Interviewer: The target is a GIY-YIG nuclease family protein from Burkholderiaceae: MQIVGQASVQINNHVFWGRGNQAGRLLGVPSNGKKTEPFDFREQIGIYVLYADYKVVYVGQAGVGKQSLFSRLKQHRKDDLAGRWDRFSWFGVLRVVGAGKNRKLASKTTALHPKLADVLNHVEGILIHAVEPGMNGQGGRFGENVTRYHQVRDPRLGLSEEQMLRELCKAQGIAV

The starting minibinder is: NDDEDVEGLSDEEKEILFIGRMAKRLIFNPEKKRAFLNFMATGGKDPKDAIIVIKIIQEVEAEMQ

Backbone model:
Amino acid sequence: MQIVGQASVQINNHVFWGRGNQAGRLLGVPSNGKKTEPFDFREQIGIYVLYADYKVVYVGQAGVGKQSLFSRLKQHRKDDLAGRWDRFSWFGVLRVVGAGKNRKLASKTTALHPKLADVLNHVEGILIHAVEPGMNGQGGRFGENVTRYHQVRDPRLGLSEEQMLRELCKAQGIAV
Amino acid sequence: NDDEDVEGLSDEEKEILFIGRMAKRLIFNPEKKRAFLNFMATGGKDPKDAIIVIKIIQEVEAEMQ
């Protein structure tokens, strides 16, 4: 198993959680400095960490049953954790495959029994990135087989309801 | 909430659950976190750290029975 993505800590109000017929998106861009189109990790699965004032307040997982990282994060906006977190990180287990517009998340149908060492390396990477700000002088890094992503603000957050409806009509070929 | 039924999970789902439970136990316990990080950095050369890590692994595995 490879961890494909780990978003830097981002404010959760930069995510488009969905509105009406518009499904939410979890947009990420590779942190390798290359200019690429954002990728939607809405269906990504793995581990997530919630923060309040840069302190870890919750660790959870997604991909058990039918839930994705996105659906768990969205749920935590309205459950017992509502209002108790302002940032999150995620550590996804599905690789991004393909190129350009044809990128997609790999299927987990090729799941392997990972070696314990590989699993512990993933745990280590999570711990290092959860270091408190006062101790960040040491910095932590994941192992070598991790593609890092950072969250970008979803441009849909700037649209009014009227603008969103006009965009939907244009996408459907309906004159407005 | 990690009350999910483990018996019906795929191997990848079990792995995700194991990583999450390991991370949760270590993140919120500074002494265990330090022992684990030292264990990873030294390849298990300090037996005291290795014993701590093995116990944590066994505890998480028992929870997943």

Designer: Every structure and outcome here is computed, with nothing measured.

Interviewer: How do you rate E15S, in the binder's first helix?

Designer: Beneficial, the predictions say. Glu15 rests against target Met1 and Val119, while serine only grazes Met1 and Pro114. Removing a charge from these greasy surroundings may help. Binder Lys33 also picks up target Val131. E15S is carried forward.

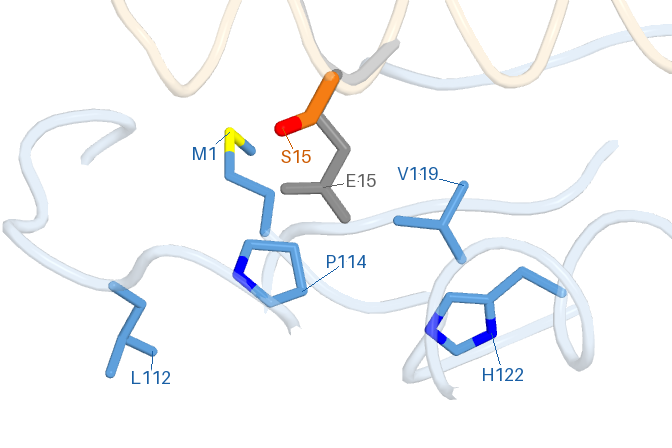
E15S near target Met1, Pro114 and Val119, with the old side chain gray, the new one orange and target residues blue. Only one of the repeated predictions is pictured each time, with dashes for its possible hydrogen bonds; the text counts only contacts that most of the models share.

Interviewer: Does A23Y, in the same helix, push affinity up or down?

Designer: Far down, by prediction. Ala23 lightly touches target Val59, Val123, Ile126 and Leu127. With tyrosine, the binder has no reliable placement, perhaps because the ring crowds this hydrophobic patch. Alanine stays.

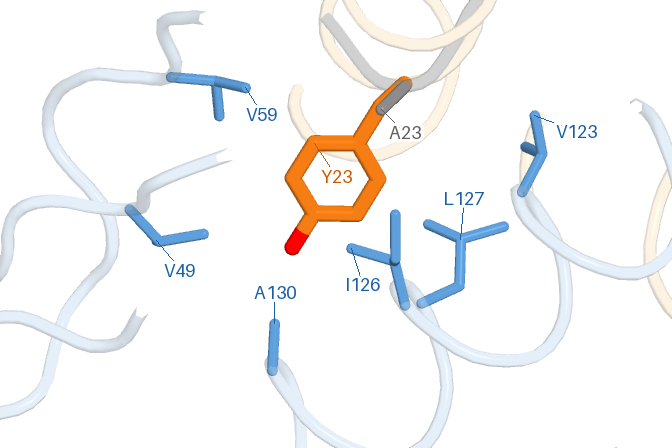
A23Y among target Val59, Val123, Ile126 and Leu127.

Interviewer: Should F28W be avoided?

Designer: Yes, predicted binding drops. Phe28, late in the first helix, lies along the target strand from Val56 to Val59. Tryptophan keeps only Val56 and Val57, suggesting a poorer fit, and binder Glu13 stops packing against target Val64. The incumbent stands.

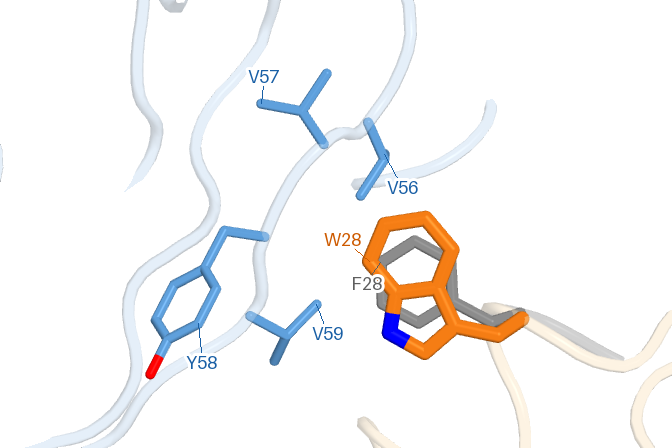
F28W beside target Val56, Val57, Tyr58 and Val59.

Interviewer: Is the effect of F28L positive, negative or null?

Designer: Negative, as modelled. Leucine merely brushes target Val56, giving up phenylalanine's spread along the strand. With both a larger and a smaller replacement behind it, the phenyl ring seems well matched, and it stays.

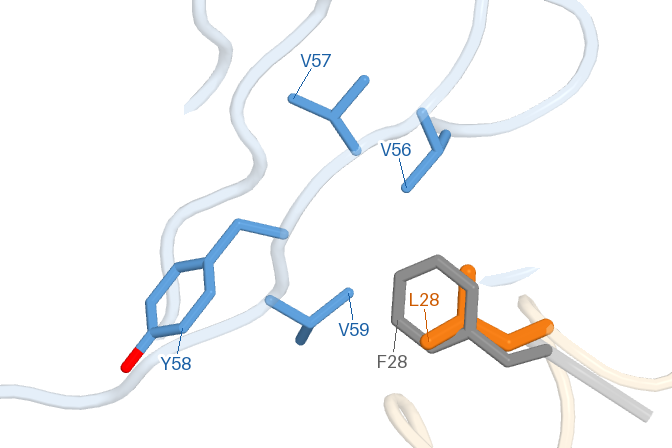
F28L beside target Val56 through Val59.

Interviewer: Frankly, is E12L bad news for binding?

Designer: No, good news: predicted binding rises. Glu12, early in the first helix, only skims the target around Met1, Lys108 and Ala111. Leucine packs against those residues and Val93, probably burying more nonpolar surface. It joins the incumbent.

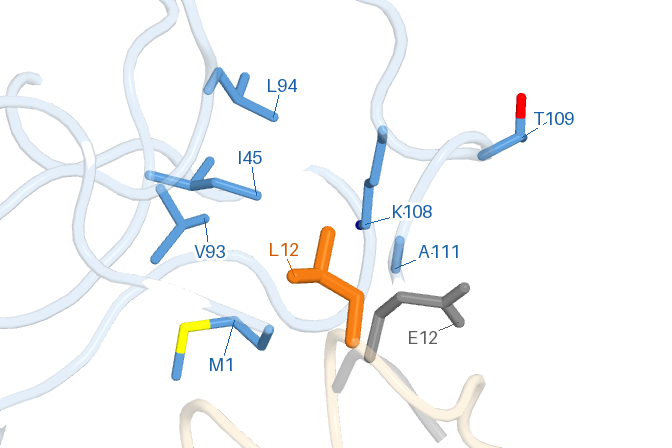
E12L among target Met1, Val93, Lys108 and Ala111.

Interviewer: How would you rate I19F?

Designer: Harmful, by prediction. Ile19, midway along the first helix, nestles against target Met1, Ile47, Val119, His122 and Val123. Phenylalanine adds Ile3 and Ile126, while binder Ser15 trades target Met1 for Pro114. The contacts alone don't explain the loss. Isoleucine remains.

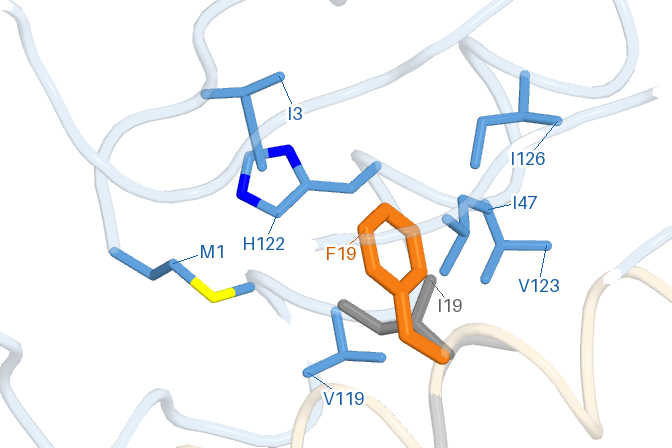
I19F among target Ile3, Ile47, Val119, Val123 and Ile126.

Interviewer: Which way does I16W move affinity?

Designer: Sharply down, as computed. Ile16 sits against target Ile45, Gly46 and Gln61, whereas tryptophan lies against Ile3, Ile47 and Val93. Binder Glu13 also loses its hydrogen bond to the backbone of target Gly65, so the bulky ring may disturb how the first helix sits. The incumbent holds.

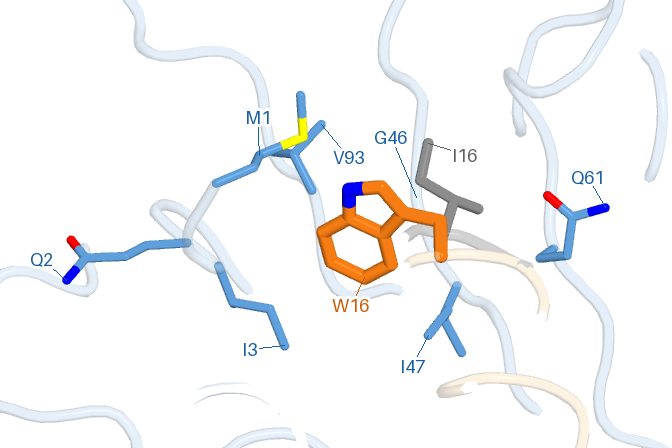
I16W near target Ile3, Gly46, Ile47, Gln61 and Val93.

Interviewer: Should L37V, in the second helix, be avoided?

Designer: Yes, binding is expected to drop. Leu37 reaches Leu127 on the target's helix, while valine makes no lasting contact, presumably being too short. Binder Glu4 also loses target Val64. Leucine is kept.

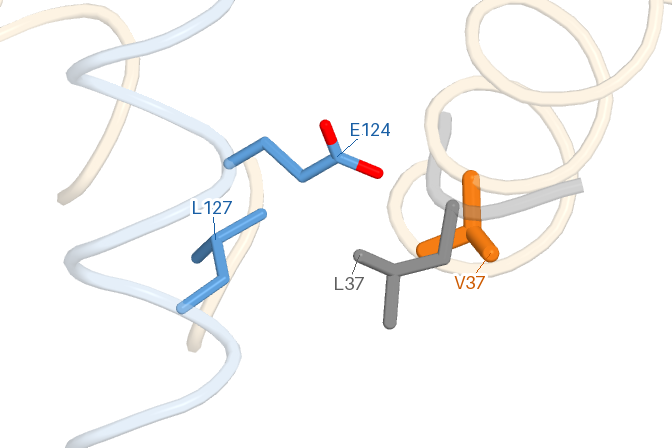
L37V near target Glu124 and Leu127.

Interviewer: Is A23R positive, negative or null for affinity?

Designer: Strongly negative, in the prediction. Alanine's light contact with the target's hydrophobic patch gives way to a complex too uncertain to interpret. Arginine's length and charge are both plausible culprits. The edit is dropped.

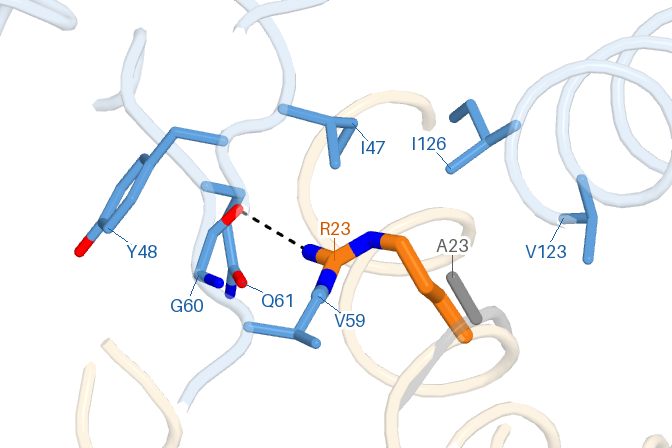
A23R near target Ile47, Val59, Val123 and Ile126.

Interviewer: Is E13N bad news?

Designer: Yes, modelled binding suffers. Glu13, in the first helix, packs against target Val64, hydrogen-bonds to the Gly65 backbone and forms a salt bridge with Lys108. Asparagine hydrogen-bonds to the Val64 backbone and Lys108, but lacks the charge, which probably matters. Glutamate stays.

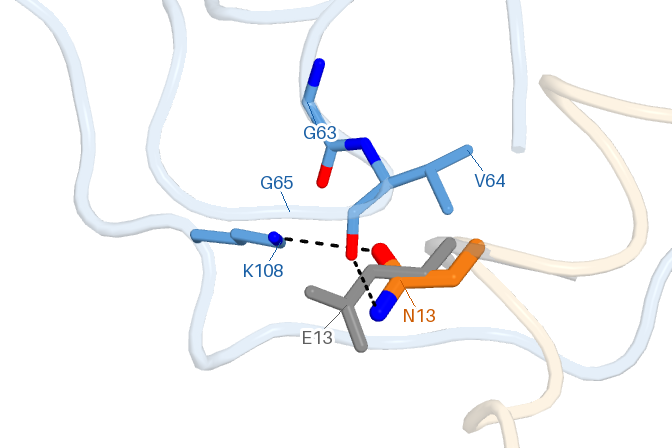
E13N beside target Val64, Gly65 and Lys108.

Interviewer: How do you rate E13H together with F36V?

Designer: Very harmful, by prediction. No dependable arrangement emerges. The edits remove both Glu13's charge and the Phe36 ring, which lays the binder's second helix against target Leu120, Val123, Glu124 and Leu127. Either or both could be responsible, and neither is kept.

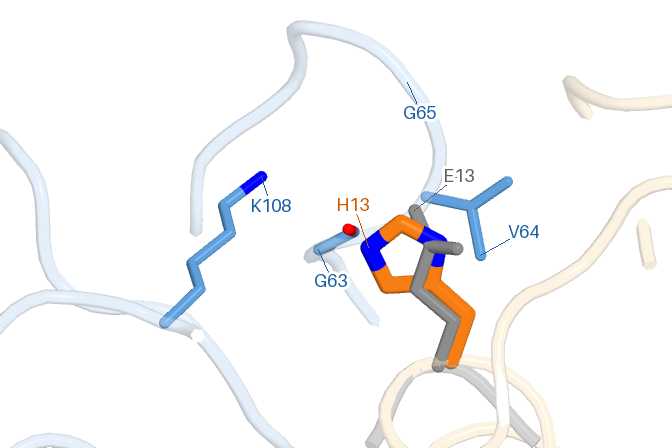
E13H beside target Gly63, Val64, Gly65 and Lys108.

Interviewer: Does L17F push affinity up or down?

Designer: Neither direction, the predictions suggest. Leu17, in the first helix, leans on target Gln61, and phenylalanine just brushes Gln61 and Val64. This contact may contribute little. The incumbent keeps leucine.

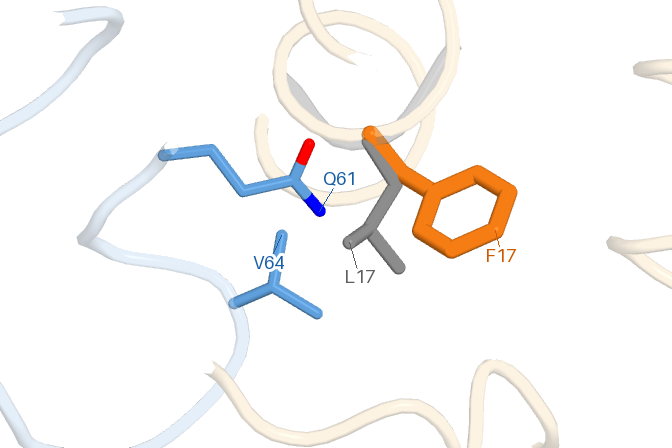
L17F near target Gln61 and Val64.

Interviewer: Should G20K be avoided?

Designer: No, it boosts predicted binding. Gly20 hardly reaches the target, whereas lysine stretches across strand residues Ile47, Val59, Gly60 and Gln61. It probably fills spare room, and replacing glycine may steady the first helix. Binder Glu4 and Leu17 lose their packing, but the edit carries forward.

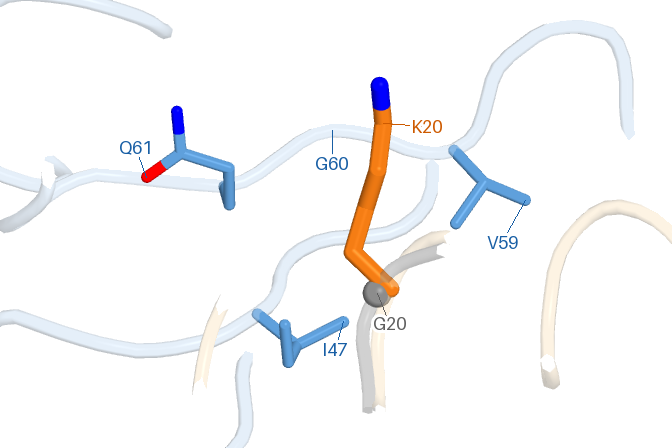
G20K beside target Ile47, Val59, Gly60 and Gln61.

Interviewer: On this incumbent, is A23Y positive, negative or null?

Designer: Negative, as computed, though less severely than before. Tyrosine now settles against target Val49, Val59, Ile126 and Leu127, yet still trails alanine's light touch. Accommodating the ring may carry a cost that contacts don't reveal. Ala23 remains.

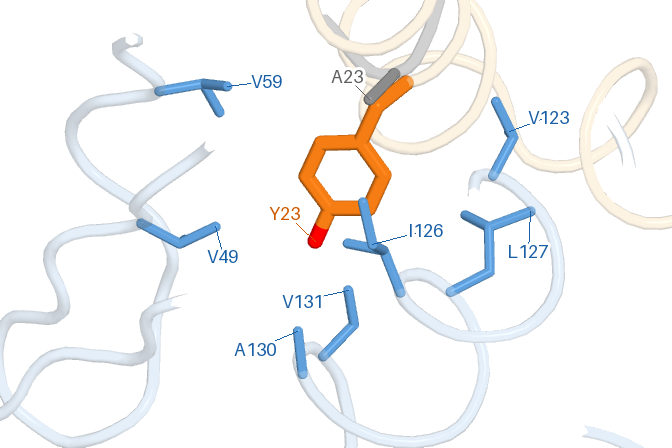
A23Y among target Val49, Val59, Ile126 and Leu127.

Interviewer: Honestly, is K33R with I54A bad news?

Designer: No, predicted binding rises. In the second helix, Lys33's salt bridge to target Glu132 gives way to arginine packing against Val131. Binder position 54, in the third helix, has no stable target contact either way. Target Gln61 gains hydrogen bonds with binder Asn1 and Lys20. Both edits are kept, though neither can be credited alone.

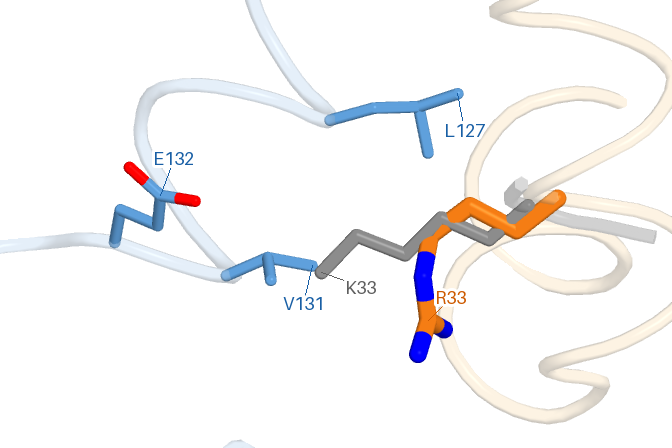
K33R near target Leu127, Val131 and Glu132.

Interviewer: How would you rate R33H with L37K?

Designer: Harmful, as modelled. Histidine preserves the contact with target Val131. Binder Leu37, by now only grazing target Glu124, Leu127 and Ile128, becomes a lysine that pairs with Glu132. Meanwhile, the backbone hydrogen bond from binder Asn1 to target Gln61 disappears. The new salt bridge apparently isn't enough, and the edits' effects can't be separated. Both are dropped.

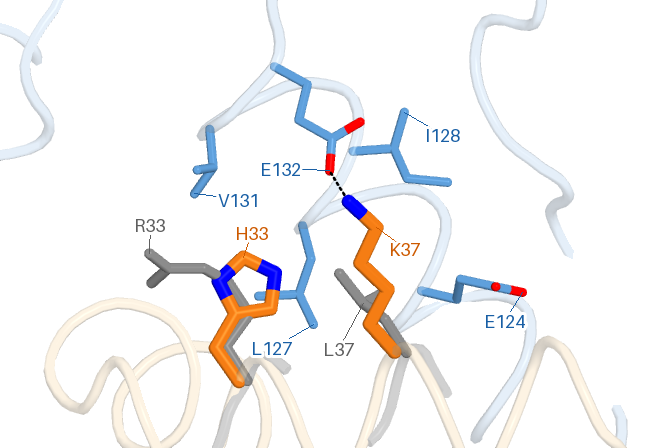
R33H and L37K near target Leu127, Val131 and Glu132.

Interviewer: Does S15I move affinity up or down?

Designer: Neither, it seems from the prediction. Serine's contact with target Met1 is exchanged for isoleucine's with Leu112 and Pro114, while polar contacts elsewhere come and go. That suggests the earlier gain here owes more to losing glutamate than to small size. Serine stays.

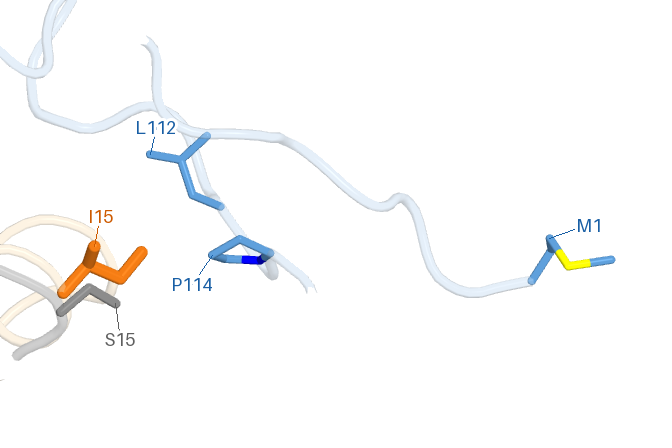
S15I near target Met1, Leu112 and Pro114.

Interviewer: Which design is best overall?

Designer: The one carrying E12L, E15S, G20K, K33R and I54A. It is predicted to bind far better than the start, with a confidently modelled interface: NDDEDVEGLSDLEKSILFIKRMAKRLIFNPEKRRAFLNFMATGGKDPKDAIIVAKIIQEVEAEMQ

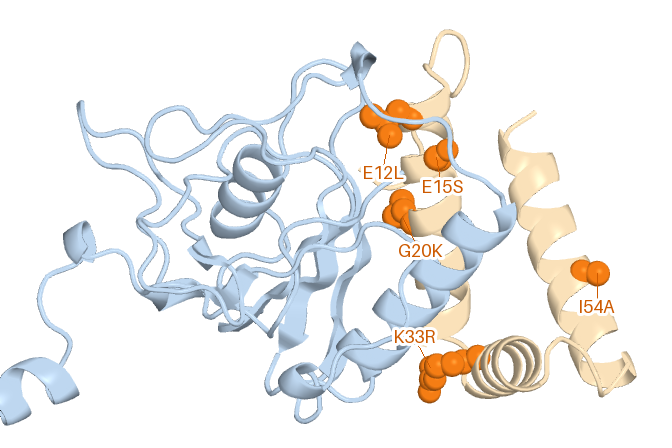
The whole final complex, with the target pale blue, the binder pale orange and side chains that differ from the start as orange spheres.

Interviewer: What does this target want from a binder?

Designer: The predictions favor a first helix with closely fitted hydrophobic side chains: Leu12 against target Val93 and Ala111, Ile16 against Ile45 and Gly46, Ile19 between Ile47 and Val119, and Phe28 along the Val56 strand. They also favor binder Glu13 pairing with target Lys108, Lys20 reaching target Gln61, an uncharged residue at binder position 15 and a small one at 23.

In the second helix, binder Phe36 and Met40 cover the target helix around Leu120 and Glu124. Leucine is preferred to valine at binder position 37, and Arg33, favored together with Ala54, meets target Val131.

The predictions discourage tyrosine or arginine at binder position 23, tryptophan at 16, phenylalanine at 19, resizing Phe28 and removing Glu13's charge. Extra bulk seems to pay only where there is room for it.